The surface covered by the binder lay along an exposed β-strand of riboflavin synthase from flowering plants (Mesangiospermae) and extended onto a neighboring loop. It offered backbone groups for strand pairing and several small hydrophobic side chains, with charged residues at its margins. The binder was an 85-residue miniprotein. All structures and outcomes were computed rather than measured, with the effect of each change inferred from a predicted interface.

Target sequence, possibly a single domain of the enzyme: MGGHFVQGHVDSTGEIVSMVPEGDSLWVKVRAPKELMRFVVPKGFIAVDGTSLTVVSVDDEDSCFDFMMVEYTQRKVVIAMKKVGEKVNLEVDILGKYVERLIKGG

Starting binder sequence: PYFRLIPESEAASVPAGYTKMGLGDGWVAVYKRAPNPESEEDRYYIVRDRATGEIREMTAAEYEAYEATGAEDYAVYLINAEPLQ

Here is the predicted structure of the unmutated complex.
């Protein structure tokens, strides 16, 4: 298994489709382009408006994923200041996904 | 109306062709997805006031006005829906 790996990101735009408080935490669901969703997996990472967040759930039928921000994170990120219906920038680190697959033995 | 509110315990009886969305606290919204999911005129907001438990259907204009009141501690969900019978 040889070859060069080029570090890259998939840049895309998503839309915030729900914001649901739970105690001091905030659950946010984002609709993403269908082609991006193949890189979005539970427990994976995605950058949303420049903040790397852990994906909790994925709904491929509705092309959505969600994540949760504890209060500490909410004070530090742009996403917490946005509203449902607003757009967000999405970035997925493709190189990290390939390395993880190769290490586990593909 | 653009969605019907049902208890979660009744969700299994919803006929095929409808979309179900859990709202938490034992409630489910039932709606029919609009044919064009990108249509702005088919966008509606479900707003759940967490202090009172009230759940309301809003147009985009109504939601904007609701936010302008300084409302806090609510959950909000965006749906693209056609009218229910």
């Amino acid at each position: 298994m040889g070859g060069h790996f080029v570090q890259g990101h998939v840049d895309s735009t998503g839309e915030i489709v729900s914001m649901v408080p739970e105690g001091d935490s905030l659950w946010v669901k984002v609709r993403a382009p269908k082609e991006l969703m193949r890189f979005v997996v539970p427990k994976g990472f995605i950058a949303v408006d420049g903040t790397s967040l852990t994906v909790v759930s994925v709904d491929d039928e509705d092309s959505c994923f969600d994540f949760m921000m504890v209060e500490y994170t909410q004070r530090k990120v742009v996403i917490a200041m946005k509203k449902v219906g607003e757009k967000v920038n999405l970035e997925v680190d493709i190189l990290g996904k390939y390395v993880e697959r190769l290490i586990k033995g593909g | 109306p653009y969605f019907r509110l049902i208890p979660e315990s009744e969700a299994a009886s919803v006929p095929a062709g409808y979309t179900k969305m859990g709202l938490g606290d034992g409630w489910v919204a039932v709606y029919k997805r609009a044919p064009n999911p990108e249509s702005e005129e088919d966008r509606y907001y479900i707003v759940r006031d967490r202090a009172t438990g009230e759940i309301r259907e809003m147009t985009a204009a109504e939601y904007e006005a609701y936010e302008a009141t300084g409302a806090e501690d609510y959950a909000v969900y965006l749906i693209n829906a056609e009218p229910l019978q």

In the starting model, a binder strand paired with the target strand through backbone hydrogen bonds from Val76 to target Met19 and from Leu78 to target Val17. Binder Ala75 and Tyr77 lay against target Val20, while binder Tyr45, Val76 and Leu78 gathered around target Val84. Binder Arg50 reached target Pro21, and binder Arg33, Arg43 and Glu67 formed salt bridges with target Asp62, Glu15 and Lys83, respectively. Each design was made by changing the best binder so far, termed the incumbent, and was compared with it.

Should Tyr45→His/Arg50→His be adopted, the model predicted, the target would be held more weakly. In the starting binder, the Tyr45 ring had rested on target Val84, and Arg50, in a loop, had lain against target Pro21 and hydrogen-bonded to its backbone. Histidine might have been too short to replace that arginine, but the design could not be placed reliably, and neither change was tested alone. The starting design remained the incumbent.

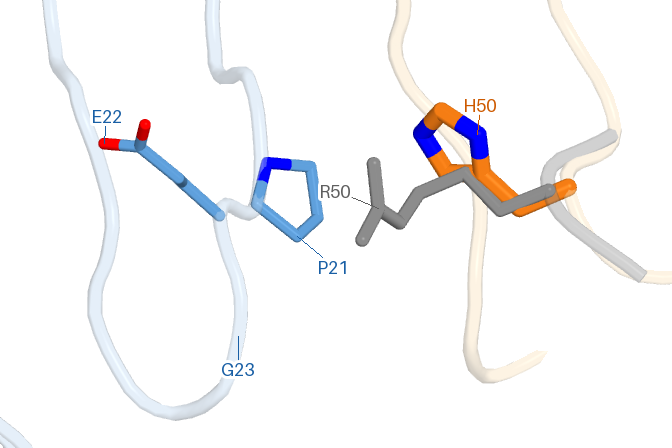
Arg50→His overlaid on the incumbent's pose, with the old side chain in gray, the new one in orange and target Pro21, Glu22 and Gly23 in blue. Each close-up shows one of several predicted models, with close polar atoms joined by dashes; only those that persist from model to model count as bonds in the text.

Our calculations indicated that Leu78→Ala disfavored complex formation with the target. From the pairing strand, leucine had covered target Val17 and Val84. Alanine could in principle make the same backbone hydrogen bond, so the lack of any dependable binding pose suggested that hydrophobic side-chain contact was needed as well. The change was discarded.

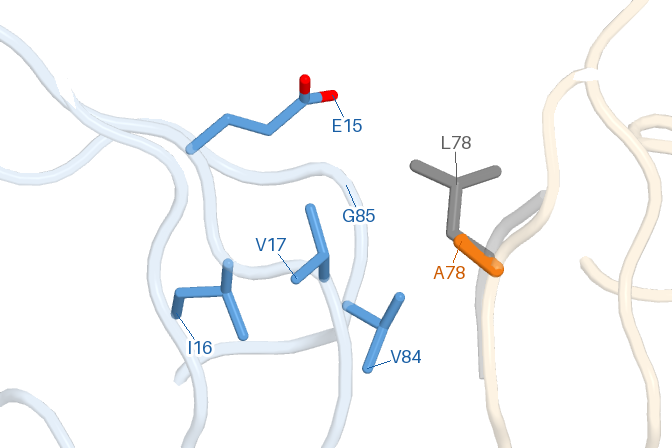
Leu78→Ala superimposed on the incumbent's pose, near target Glu15, Val17 and Val84.

We rated Arg33→Asn/Tyr77→Trp a predicted winner for binding, and it became the incumbent. Asn33, in a binder loop, gave up the salt bridge to target Asp62 and found no lasting partner, showing that this ion pair was dispensable here. Trp77 lay over target Ser18 and Val20, as tyrosine had. Its broader ring plausibly covered them more fully, although the gain could not be assigned to either change alone.

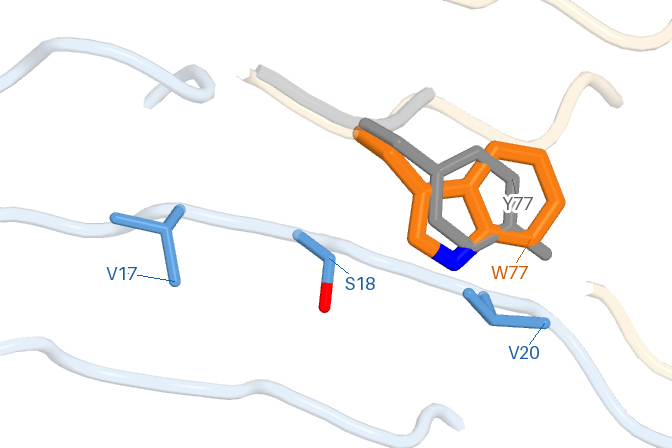
Tyr77→Trp beside target Val17, Ser18 and Val20.

With Arg50→Met adopted, the target was expected to be held more tightly. In the incumbent, Arg50 still touched target Pro21 but no longer made its original hydrogen bond. Methionine preserved the contact, and its flexible, uncharged side chain probably suited the nonpolar proline ring better. Met50 was carried forward alongside Asn33 and Trp77.

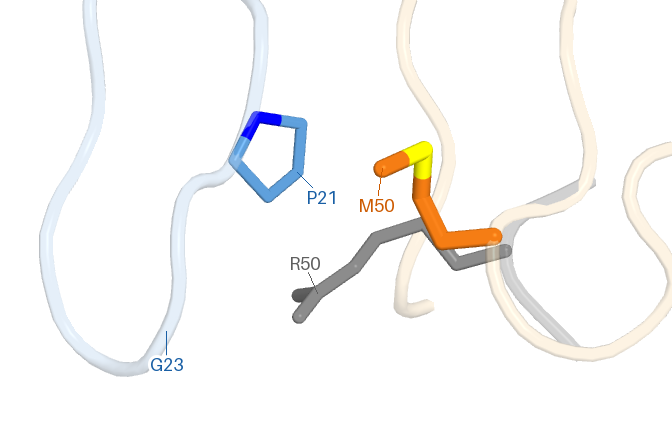
Arg50→Met with target Pro21 and Gly23.

The calculations indicated that Val76→Tyr strongly disfavored complex formation. Valine had both paired with the backbone of target Met19 and nestled against target Val84, whereas the tyrosine design yielded no trustworthy arrangement of the two chains. A compact, β-branched residue appeared to fit this spot between the target's strand and loop better than a long aromatic one. Val76 was retained.

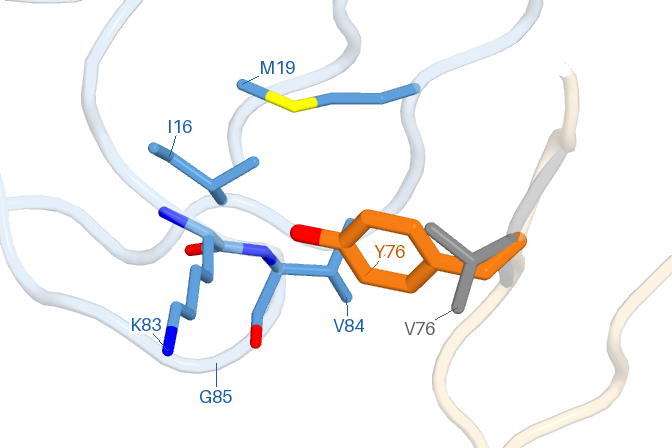
Val76→Tyr overlaid on the incumbent's pose, among target residues including Met19, Lys83 and Val84.

We judged Arg43→Gln/Ala75→Ser a heavy loser for predicted binding. Glutamine removed the charge with which binder Arg43 had paired with target Glu15, and serine put a hydroxyl where Ala75 had met the nonpolar target Val20. Either could have been costly, but the complex was too uncertain to reveal new contacts. Neither change was kept.

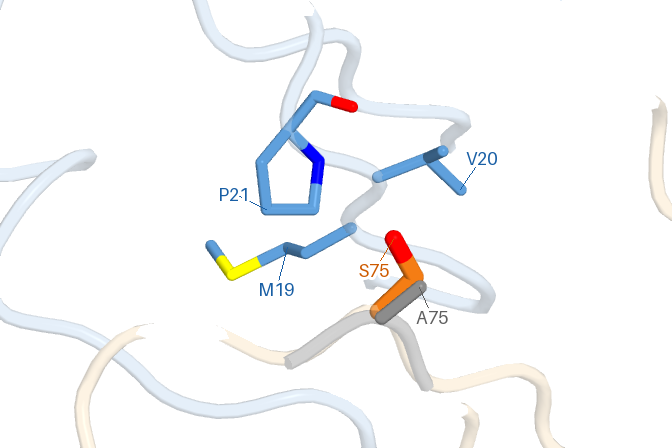
Ala75→Ser superimposed on the incumbent's pose, facing target Met19, Val20 and Pro21.

Were Tyr45→His/Glu67→Gly adopted, the target would be held about equally tightly, according to the prediction. His45 maintained the contact with target Val84. Gly67, in the binder's helix, only grazed target Lys83, against which glutamate had rested. Meanwhile, binder Tyr66 came to lie on that lysine, and binder Tyr63 gained hydrogen bonds to target Lys83 and Val84, perhaps compensating for the loss. The incumbent stood.

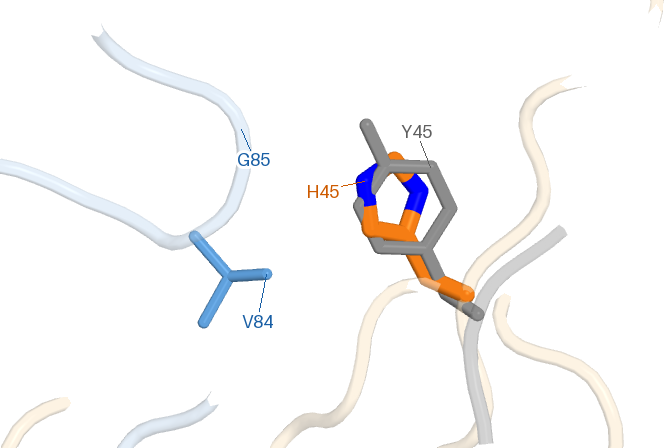
Tyr45→His next to target Val84 and Gly85.

Our calculations indicated that Tyr2→Arg/Tyr45→Phe favored complex formation, and both changes entered the incumbent. Binder position 2, in a loop, had no persistent contact with the target before or after. Phe45 kept an aromatic ring on target Val84 while shedding the hydroxyl, which may have made a better match for an aliphatic partner. An indirect contribution from Arg2 could not be excluded.

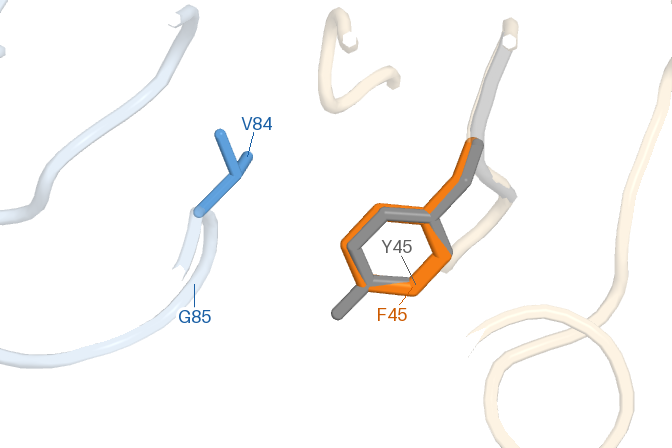
Tyr45→Phe next to target Val84 and Gly85.

We counted Leu78→Tyr a loser for modelled binding, by a wide margin. Leucine by now lay against target Glu15 and Val17. Tyrosine preserved those contacts and the backbone hydrogen bond, and also reached target Val84 and Gly85, but the salt bridge from binder Arg43 to target Glu15 disappeared. The larger ring may have disturbed its surroundings at a cost that touching more residues did not repay. Leucine stayed.

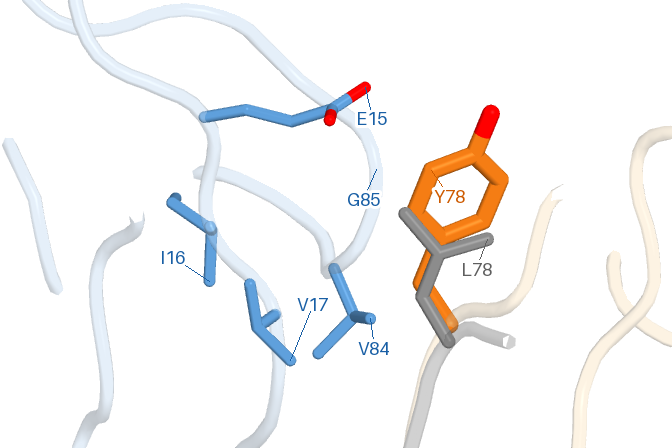
Leu78→Tyr amid target Glu15, Ile16, Val17, Val84 and Gly85.

Should Leu78→Pro be adopted, the predicted hold on the target would be far weaker. No credible pose emerged, and the change was rejected. Proline lacks an amide hydrogen and fits poorly in β-strands, so it probably compromised the pairing with target Val17, besides removing leucine's reach across target Glu15 and Val17.

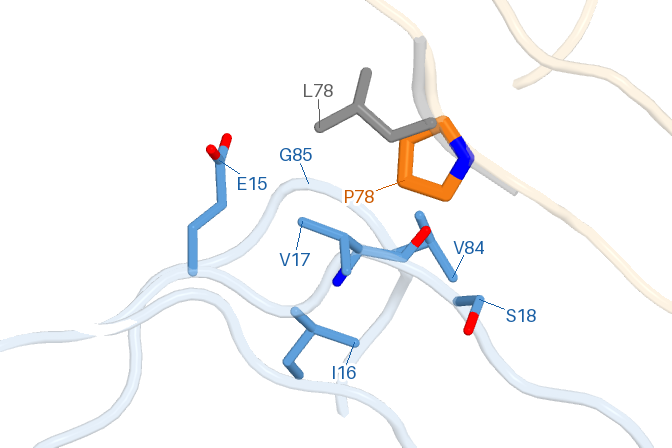
Leu78→Pro overlaid on the incumbent's pose, with target Glu15 through Ser18, Val84 and Gly85.

By our calculations, Ala75→Trp/Leu78→Val greatly disfavored complex formation. The design could not be positioned with any certainty. Tryptophan might have been too bulky where alanine had sat against target Val20, while valine, although well suited to strands, might have been too short to span target Glu15 and Val17. The two effects were not separated, and both changes were dropped.

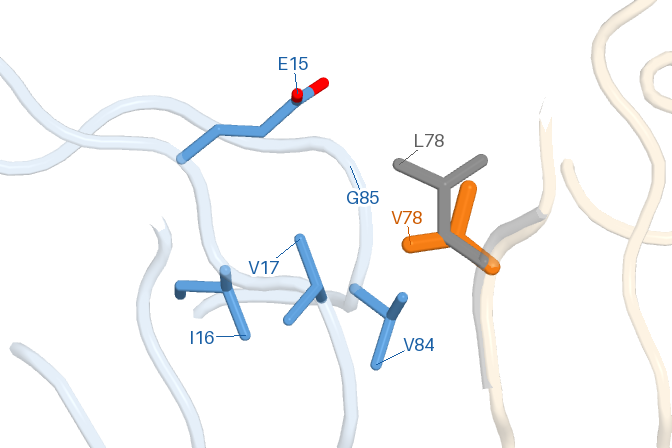
Leu78→Val superimposed on the incumbent's pose, near target Glu15, Val17 and Val84.

We considered Ile46→Val/Ala51→Thr neutral for predicted binding. Neither binder position, 46 in a strand or 51 in a loop, engaged the target consistently in either design, which fitted the lack of effect. Binder Arg43 acquired a hydrogen bond to the backbone of target Gly85 without evident benefit, and the incumbent was unchanged.

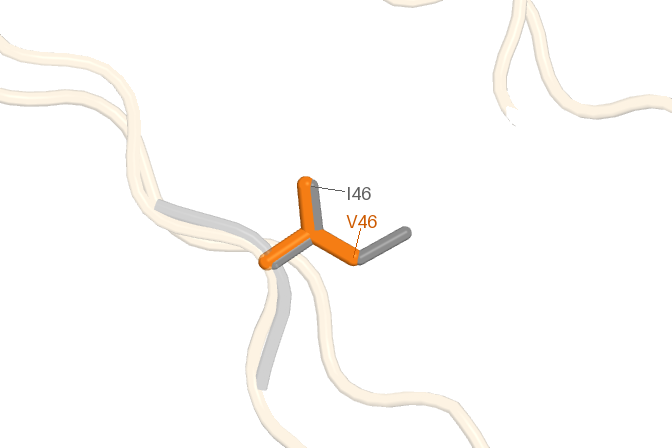
Ile46→Val, with no target residue near enough to be shown.

With Arg43→Asp/Glu67→Asn in place, the target was predicted to be held more weakly. Asn67 still leaned on target Lys83, but Asp43 lost touch with the target, and binder Leu78 no longer contacted target Glu15. Replacing a long cation with a short anion abolished the salt bridge and may have repelled that glutamate. The design was set aside. Like the earlier glutamine design, it pointed to a role for Arg43, although a second change accompanied each.

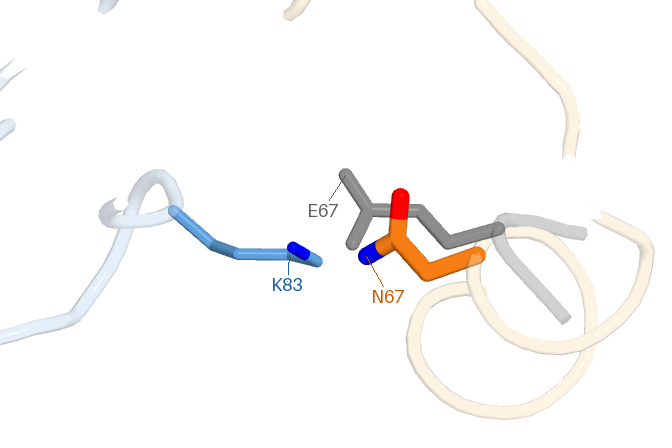
Glu67→Asn beside target Lys83.

Our calculations indicated that Asp73→Tyr strongly disfavored complex formation. Asp73, in the binder loop leading into the pairing strand, had only brushed target Pro21. Tyrosine made no stable contact, and the binder shifted on the target. The lost contact hardly explained so large an effect, and aspartate may instead have helped to shape the loop. It was retained.

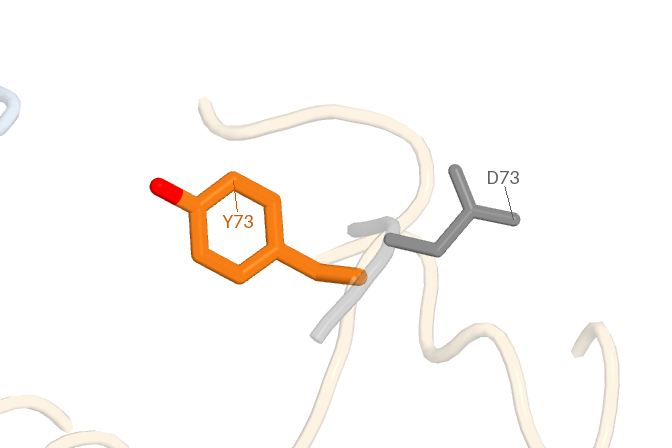
Asp73→Tyr with the incumbent binder overlaid on the new pose, and no target residue close enough to be drawn.

We rated Val76→Ile/Leu78→Phe a decided loser, with far poorer predicted binding. Both backbone hydrogen bonds survived, and Ile76 still met target Val84. Phe78 added target Val84 and Gly85 to leucine's contacts, and binder Arg43 gained a hydrogen bond to the backbone of that glycine. These contacts did not account for the decline. The resemblance to Leu78→Tyr suggested that an aromatic ring fitted poorly at position 78, though isoleucine may have contributed. Neither change was carried forward.

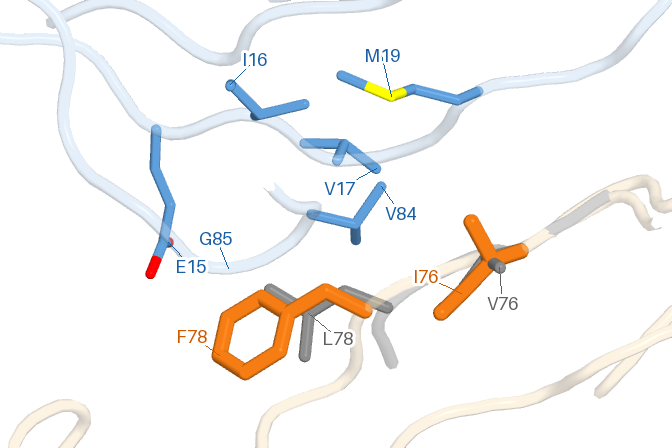
Val76→Ile/Leu78→Phe with target residues including Glu15, Val17, Met19 and Val84.

Were Met50→Arg/Trp77→Tyr adopted, the modelled hold on the target would be much weaker. The design restored two starting residues at the contacts with target Pro21 and with target Ser18 and Val20, and it no longer gave a well-defined complex. This agreed with the earlier gain from Met50 alone and was compatible with a benefit from Trp77, without isolating it. The incumbent kept both.

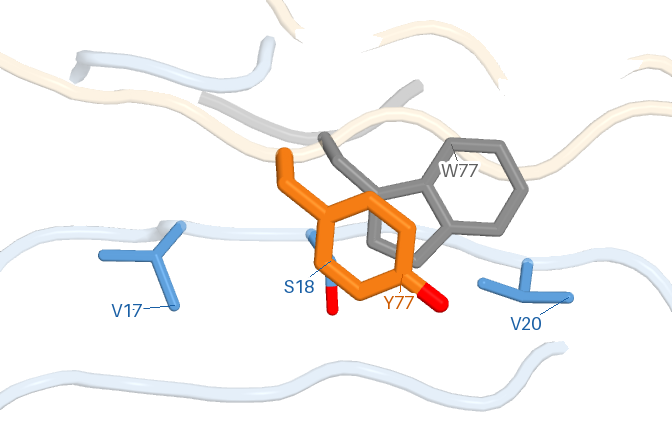
Trp77→Tyr alongside target Val17, Ser18 and Val20.

The calculations indicated that Val76→Tyr, now made in the incumbent carrying Arg2 and Phe45, again strongly disfavored complex formation. This time a pose was obtained, in which Tyr76 kept the backbone bond to target Met19 and the contact with target Val84. Binder Arg43 gained a hydrogen bond to the backbone of target Gly85, but binder Glu67 came away from target Lys83. The ring might have been accommodated at the expense of the neighboring helix contact, and the change was rejected.

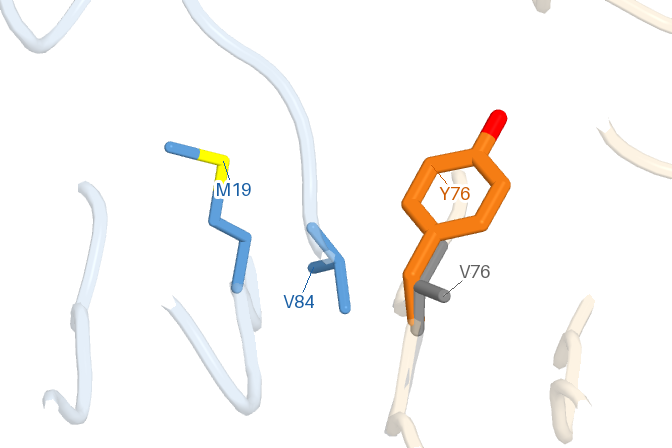
Val76→Tyr with target Met19 and Val84.

The best design overall carried Tyr2→Arg/Arg33→Asn/Tyr45→Phe/Arg50→Met/Tyr77→Trp. Its interface was modelled with confidence, and its predicted binding was far better than that of the starting design.

Final binder sequence: PRFRLIPESEAASVPAGYTKMGLGDGWVAVYKNAPNPESEEDRYFIVRDMATGEIREMTAAEYEAYEATGAEDYAVWLINAEPLQ

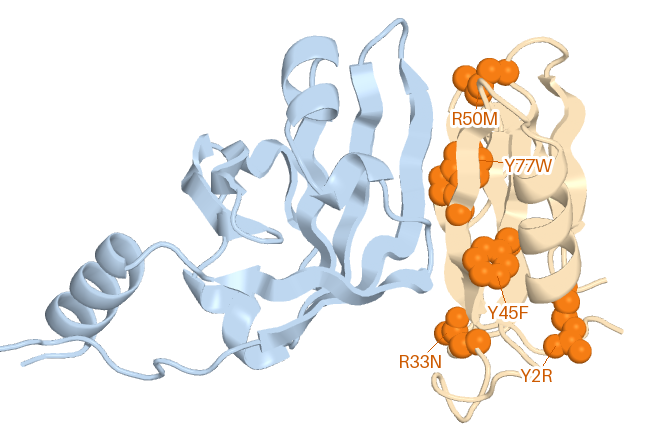
The final complex, with the target in pale blue, the binder in pale orange and the side chains that differ from the start as orange spheres.

Taken together, the predictions favored a binder strand paired with the backbone of target Val17 and Met19 and bearing side chains of closely matched size. They preferred compact Val76 against target Val84 and aliphatic Leu78 across target Glu15 and Val17. Flanking the strand, they favored nonpolar Met50 over arginine on target Pro21. On the less direct evidence of paired changes, they also favored small Ala75 against target Val20, broad Trp77 over target Ser18 and Val20, Phe45 on target Val84 and positively charged Arg43 opposite target Glu15. The starting salt bridges to target Asp62 and Lys83 appeared dispensable.

The changes to avoid, by the same predictions, were shortening Leu78 or replacing it with proline or an aromatic residue, placing tyrosine at binder position 73 or 76, and probably removing the positive charge at position 43. Added bulk was accommodated at position 77, but every design that enlarged its neighbors on the strand fared far worse, even when it touched more of the target.